# Reshaping a minibinder against a HicB family antitoxin

The surface this binder covered had an exposed stretch of backbone at its centre, a partly hydrophobic helix face alongside, and acidic side chains around the rim. It belonged to a HicB family antitoxin from a type II toxin-antitoxin system of Hyphomicrobiales.

The target sequence, possibly a single domain: MSDWTYGIAIGREGLDYVVSVRDLPEVVTSGSNLQEALDLAADAIEVAVAGRMDDDMALPRPSPLQEGEHAILLSAPIAAKASVYSAWKTAGLTKTELARRLNRNEAEIRRLLNPRHGTKLDQLDEAARALGGRLSVTFEEQ

The starting minibinder, 73 residues long: MSEEERQRRILELLREYLEELEEAAEEVEREGLSEIEVPTEHPGLRVFVQPEGHMRVIKDGRPYTVVEKLRRR

Predicted structure:
């Protein structure tokens, strides 16, 4: 599992806790307290990442955290999808070419790369290997 | 203009349409839609309401992902 940890900055503007995400400048969110702002930011980051995938956009890995930022990690399902999507974008293959590598049809590839479609983990791992990589999984103690 | 100023401006503009946004949010959930465009009168502003309090906004060609609990001020 790759590290999809986004750094966010939270500032105060009056009674609002305003969120800023350096690597996803399209994110707009704020909360009435710190925990709400963090919860909304986590939601917004996942929506923004999925939106980039929907729009066929580049999805670079997050920059290293800066001092004072909060760390927000993509959920495991979205992180796995983002990893395969990012590798696919970097490889420069068409969906048809990826389908050929996996001995699948293009519709299957569209679903695999669709952030809102549930894809089995073994299928994502197979795609990662066809793209010259691998998925790894880490369990972090809380 | 800084990113903070752009973000603040987006929220200010959205607050002008609170009733329309609330109605669209209810409709998108009720009808099972992926999104509903809310008409606006501001040049270059397009607003799409999605389920779960999400909004996709385009302002002057720039896309924004807005997650905000709409509140009257």
């Amino acid at each position: 599992m790759s590290d999809w940890t986004y750094g966010i900055a939270i500032g105060r503007e009056g009674l609002d806790y305003v969120v800023s995400v350096r690597d996803l400048p399209e994110v707009v969110t704020s909360g009435s307290n710190l925990q709400e702002a963090l919860d909304l930011a986590a939601d917004a980051i996942e929506v923004a990442v999925a939106g980039r995938m929907d729009d066929d956009m580049a999805l670079p890995r997050p920059s290293p955290l800066q001092e004072g930022e909060h760390a927000i990690l993509l959920s495991a399902p979205i992180a796995a999808k983002a990893s395969v999507y990012s590798a696919w974008k970097t490889a420069g293959l068409t969906k048809t070419e990826l389908a050929r590598r996996l001995n699948r049809n293009e519709a299957e590839i569209r679903r695999l790369l669709n952030p809102r479609h549930g894809t089995k983990l073994d299928q994502l791992d197979e795609a990662a290997r066809a793209l010259g990589g691998r998925l790894s999984v880490t369990f972090e103690e809380q | 203009m800084s990113e903070e100023e752009r973000q603040r401006r987006i929220l200010e503009l959205l607050r002008e349409y609170l009733e329309e946004l609330e109605e669209a949010a209810e409709e998108v959930e009720r009808e099972g839609l992926s999104e509903i465009e809310v008409p606006t009168e501001h040049p270059g502003l397009r607003v799409f309401v999605q389920p779960e309090g999400h909004m996709r906004v385009i302002k002057d060609g720039r896309p924004y992902t807005v997650v905000e609990k709409l509140r009257r001020r």

Every structure and every change in binding here came from computer prediction, and none was measured.

The binder's third strand paired with the central stretch, hydrogen bonding through the backbones of T65 and V67 to target E26 and V28. Its first helix lay over target V28, and its tail reached target D16 and E36. Each candidate made one or more swaps in the best binder so far, the incumbent.

## R8E, E68K and R73M

The first candidate combined R8E, E68K and R73M, and ranked lower than the start. Binder R8 and R73 had formed salt bridges with target E13 and D16, while E68 had hydrogen bonded to target S30. Losing both bridges plausibly hurt, but the variant could not be placed reliably, so its contacts were unknown. The start remained the incumbent.

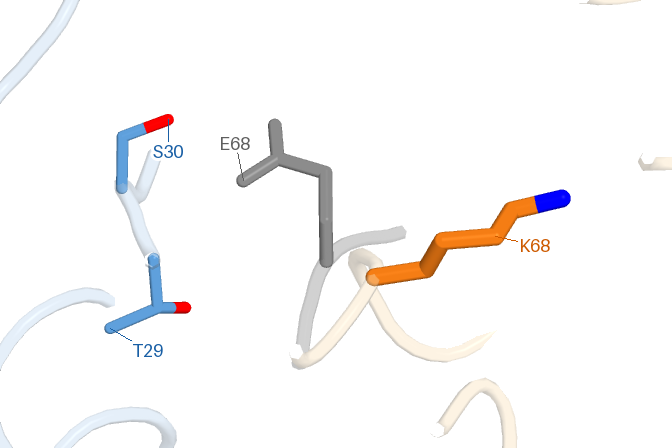
E68K beside target T29 and S30, with the old side chain gray, the new one orange and target residues blue. Throughout, dashed lines are the polar contacts of just the one model drawn; the text goes by what most predictions agree on, which may be fewer bonds.

## R8L

On its own, R8L was predicted to stabilize the complex and was carried forward. This first-helix position traded its salt bridge with target E13 for packing against E13 and V18, and binder I10 gained contact with target V28. The added nonpolar contact apparently made up for the lost charge pair.

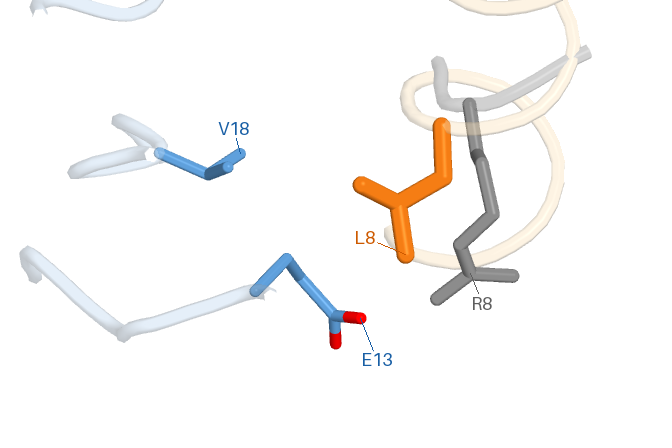
R8L with target E13 and V18.

## T65V, E68P and R71P

Together, T65V, E68P and R71P ranked lower and were dropped. In the strand, V65 kept the threonine's contacts. In the tail, P68 lost the hydrogen bonds to target S30 and only grazed T29 and L40, while P71 lost the bridge to target E36. Binder V67 also came off target L40. The prolines, which restrict the backbone, were the likelier cause.

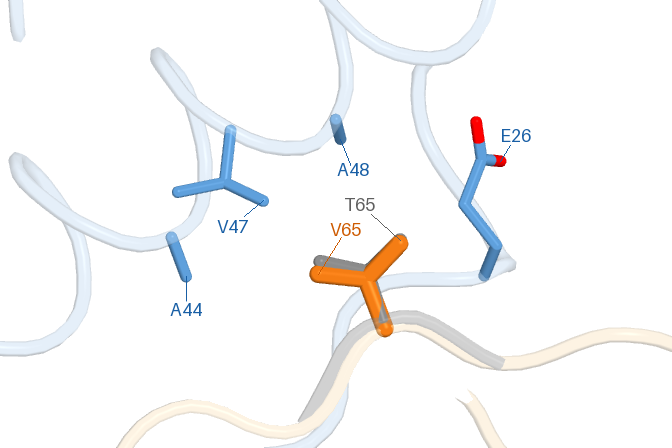
T65V with target E26, A44, V47 and A48.

## Y64L

The single swap Y64L was predicted to destabilize the complex greatly, so the tyrosine stayed. From the third strand it had rested against target E26 and V28; with leucine, no dependable binding arrangement emerged. A broad, flat ring may have covered this patch in a way the smaller, branched side chain could not.

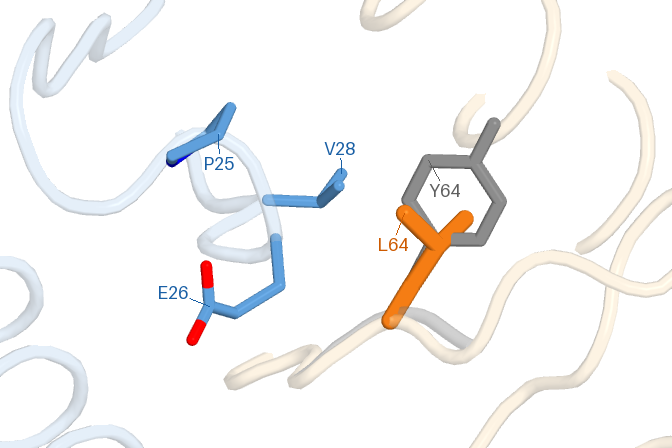
Y64L with target P25, E26 and V28.

## R15V and R71F

The candidate carrying R15V and R71F ranked far lower and was discarded. In the incumbent, helix residue R15 had bridged to target D16, and tail residue R71 to target E36. Neither replacement held a lasting contact, and the binder sat differently, suggesting that charge pairs on the rim helped orient it.

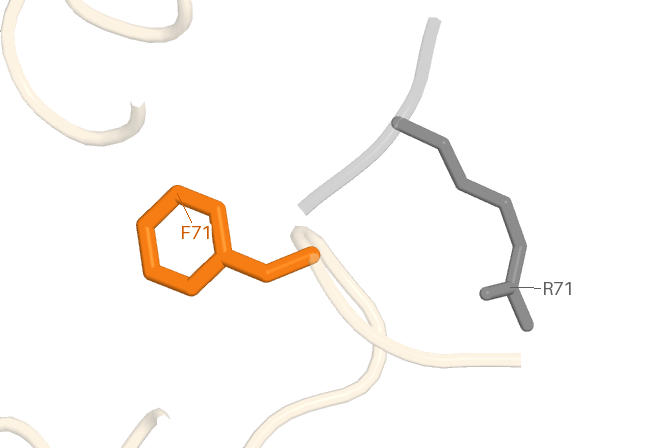
R71F, with the old binder laid onto the new pose and no target residue near enough to draw.

## R15S, V67I and E68M

With R15S, V67I and E68M, the design ranked far below the incumbent, which stood. These swaps removed the side chains that had engaged target D16 and S30, and enlarged a strand valine seated against target L40, D43 and A44. Isoleucine might have crowded that seat, but without a trustworthy pose or separate tests the cause stayed open.

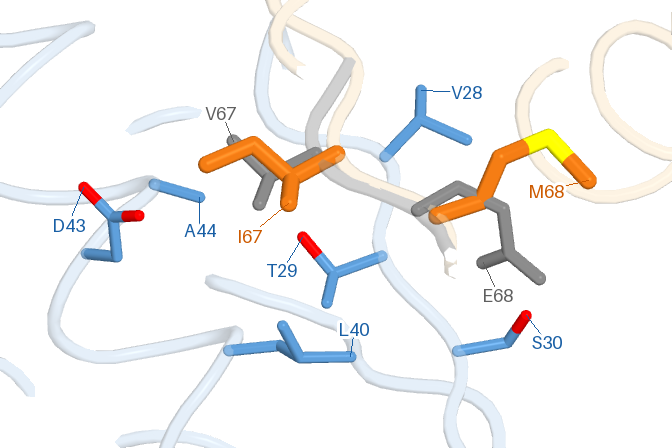
V67I and E68M with target V28, T29, S30, L40, D43 and A44.

## L8Y, Y64R and R73Y

A large destabilization was predicted for L8Y, Y64R and R73Y, and none was kept. The old residues had touched target E13 and V18 from the helix, E26 and V28 from the strand, and D16 from the tail. The new contacts could not be read with confidence, though losing the ring of binder Y64 again was a reasonable suspect.

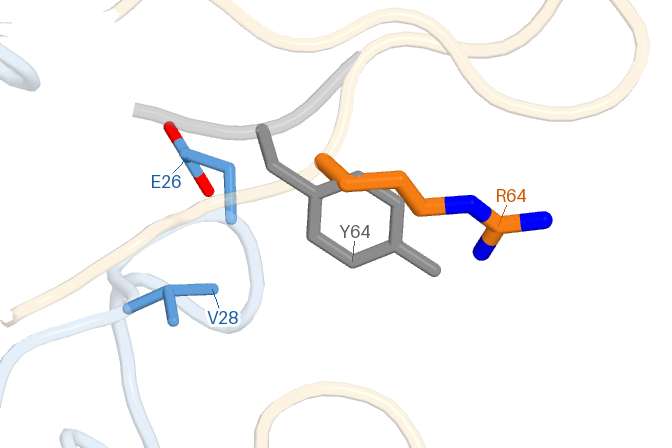
Y64R with target E26 and V28, the variant laid onto the earlier design's pose.

## Q7K and T65V

Pairing Q7K with T65V ranked higher and gave a new incumbent. In the helix, K7 gave up the glutamine's hydrogen bond to target S20 but still bonded to the backbone of target P25 and V27 and lay against V28. Binder I10 lost its contact with that valine. V65 preserved the strand pairing and the packing on target V47 and A48.

The contacts alone did not explain the gain. Lysine may have suited the backbone carbonyls better, or valine the nonpolar helix face.

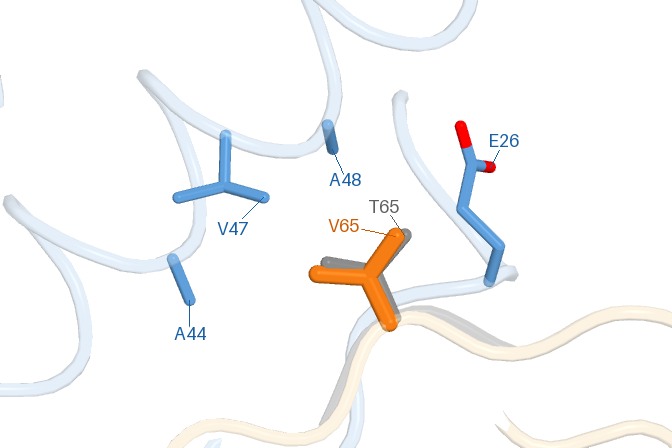
T65V with target E26, A44, V47 and A48.

## E4K, L8R and R62I

The swaps E4K, L8R and R62I were predicted to stabilize the complex, and all were adopted. Where binder E4 had only brushed target S20, K4 packed against target E13 and formed a salt bridge with it. The restored R8 bridged to the same glutamate, giving up the leucine's packing. Strand position 62 held no steady contact either way.

A more positive helix face probably suited this acidic spot, even though binder E52 came close to the like-charged target D43.

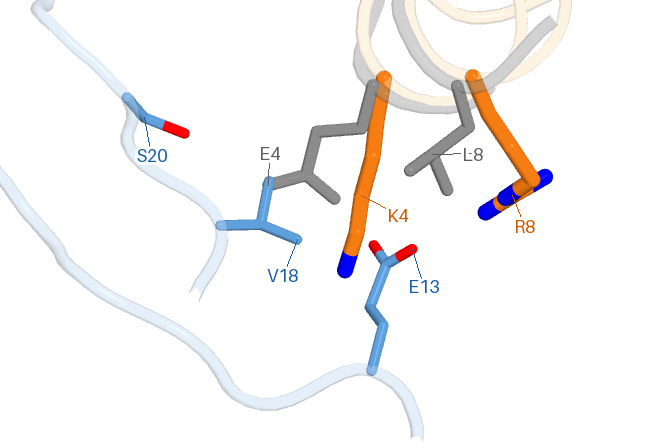
L8R and E4K with target E13, V18 and S20.

## T40V

T40V ranked about level with the incumbent and was not retained. Neither threonine nor valine at this binder loop position engaged the target consistently, which fitted the result.

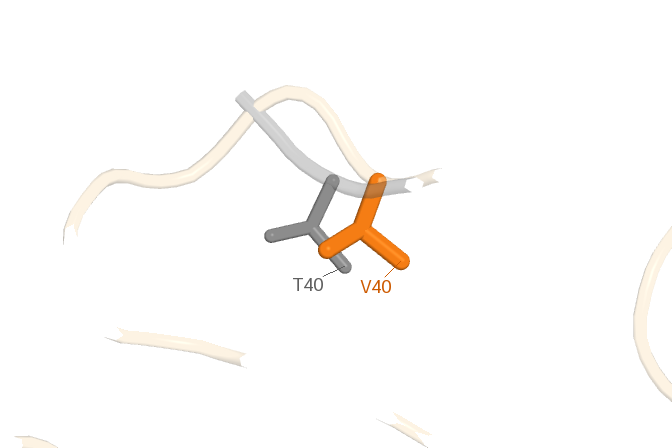
T40V, with no target residue close enough to draw.

## K4E, K7Q and V65T

The reversions K4E, K7Q and V65T ranked far lower, leaving the incumbent in place. E4 lost the bridge to target E13, Q7 kept the lysine's contacts, and T65 stopped packing on target E26 while staying paired. The two helix swaps made the binder more negative against an acidic partner, a plausible cost, although no single swap was isolated.

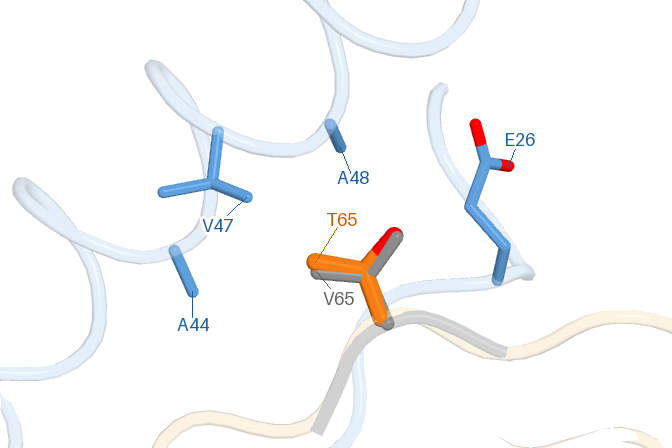
V65T with target E26, A44, V47 and A48.

## Y17E and K59F

Y17E and K59F left the predicted stability essentially unchanged, and the incumbent stayed. These positions, in the binder's first helix and second strand, had no persistent contact with the target before or after.

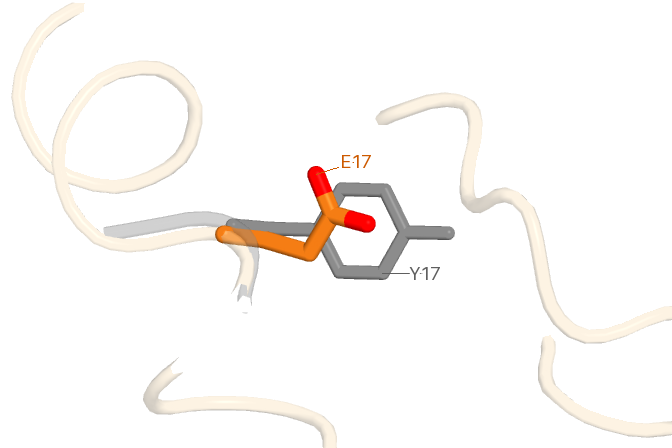
Y17E, with no target residue close enough to draw.

## K7V and R73M

K7V with R73M was predicted to destabilize the complex severely and was set aside. V7 packed on target V18 and V28, but its side chain could not hydrogen bond to the target backbone at P25 and V27. In the tail, M73 lost the bridge to target D16. Binder K4 and R71 lost their bridges too, and new contacts from binder R8, I10 and R15 evidently fell short of compensating.

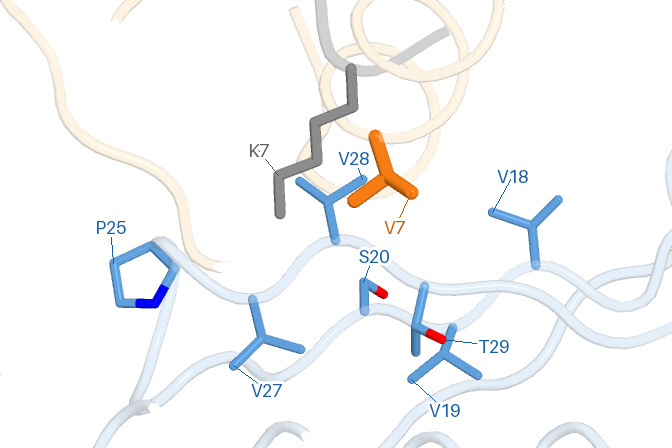
K7V with target V18, S20, P25, V27 and V28 among its neighbours.

## Y17E, K59F and E68M

The candidate with Y17E, K59F and E68M ranked higher and became the incumbent. The first two swaps had been neutral together and still made no steady contact, which pointed to E68M, at least in this background.

M68 itself had no lasting hold on the target and gave up the glutamate's hydrogen bonds to target S30. Binder R15, however, now bonded to that serine and bridged to target D16. Binder E52 moved off target D43, while binder K4 and V67 lost some packing. Removing the glutamate may have freed R15 to engage the rim.

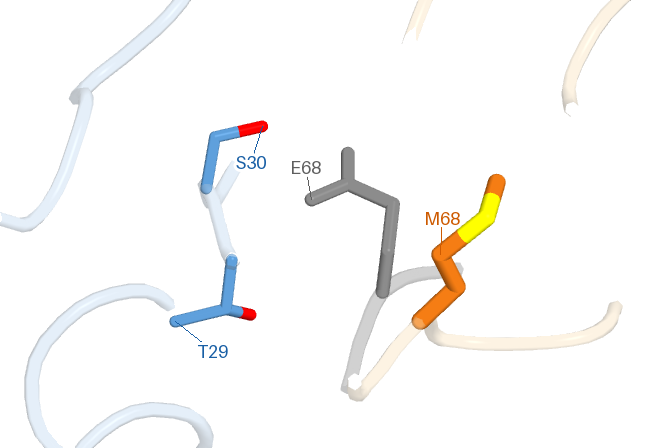
E68M with target T29 and S30.

## R8Y and Y64Q

Combining R8Y and Y64Q gave a lower rank, and neither was carried forward. Y8 packed against target E13 and D16 in place of the salt bridge. Q64 still touched target V28 but lost E26, consistent with a need for the ring's breadth. Extra packing by binder I10 and L11 on target V28 and T29 apparently did not offset these losses.

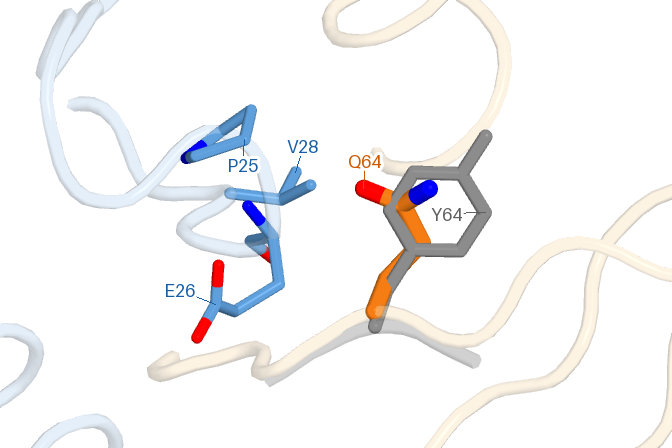
Y64Q with target P25, E26 and V28.

## K7F, R15N and V67S

K7F, R15N and V67S together ranked far lower and were rejected. They removed the lysine that bonded to the target backbone, the arginine that reached target D16 and S30, and the valine side chain against target D43 and A44. The variant had no reliable placement, and any of these losses could have contributed.

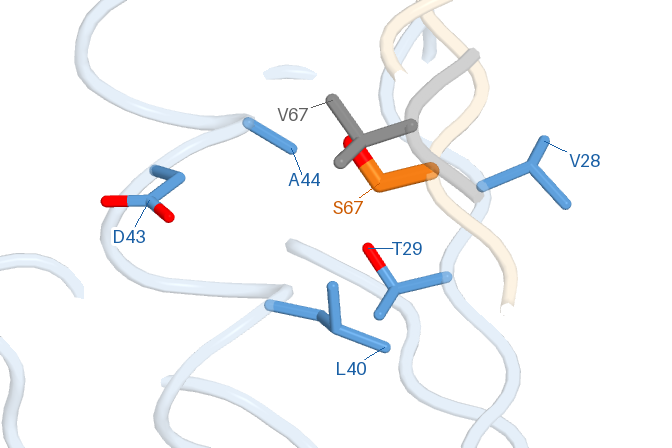
V67S with target V28, T29, L40, D43 and A44.

## The final design and what this target wanted

The best design came from the Y17E, K59F and E68M candidate, and also carried E4K, Q7K, R62I and T65V. It ranked far higher than the start, with a confidently predicted interface.

Its sequence: MSEKERKRRILELLREELEELEEAAEEVEREGLSEIEVPTEHPGLRVFVQPEGHMRVIFDGIPYVVVMKLRRR

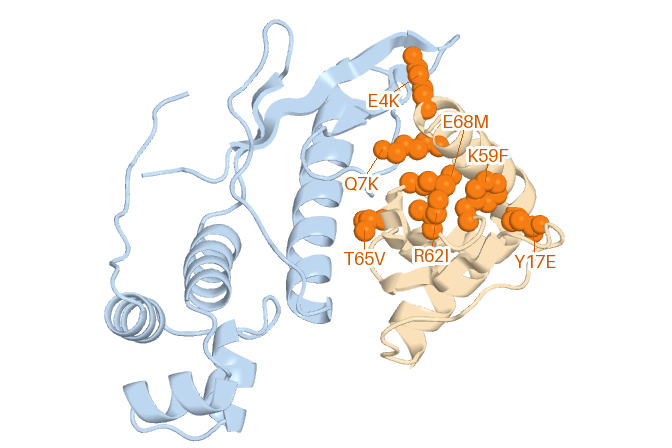
The whole final complex, with the target pale blue, the binder pale orange and side chains that differ from the start as orange spheres.

The predictions favored a binder strand paired with target E26 and V28, with tyrosine at 64 and compact valines at 65 to 67. On the helix they favored a hydrogen bond donor such as lysine at 7, and leucine at 11 over target V28. Around the rim they favored positive side chains: binder R8, R15 and K69 facing target E13, D16 and E36, although leucine also served at 8. Methionine outranked glutamate at 68 in the final background.

The clearest thing to avoid was replacing binder Y64. Candidates with nonpolar residues at 7, prolines in the tail, or replacements for R15, V67, R71 or R73 also ranked lower, though each of those swaps came in combination with others.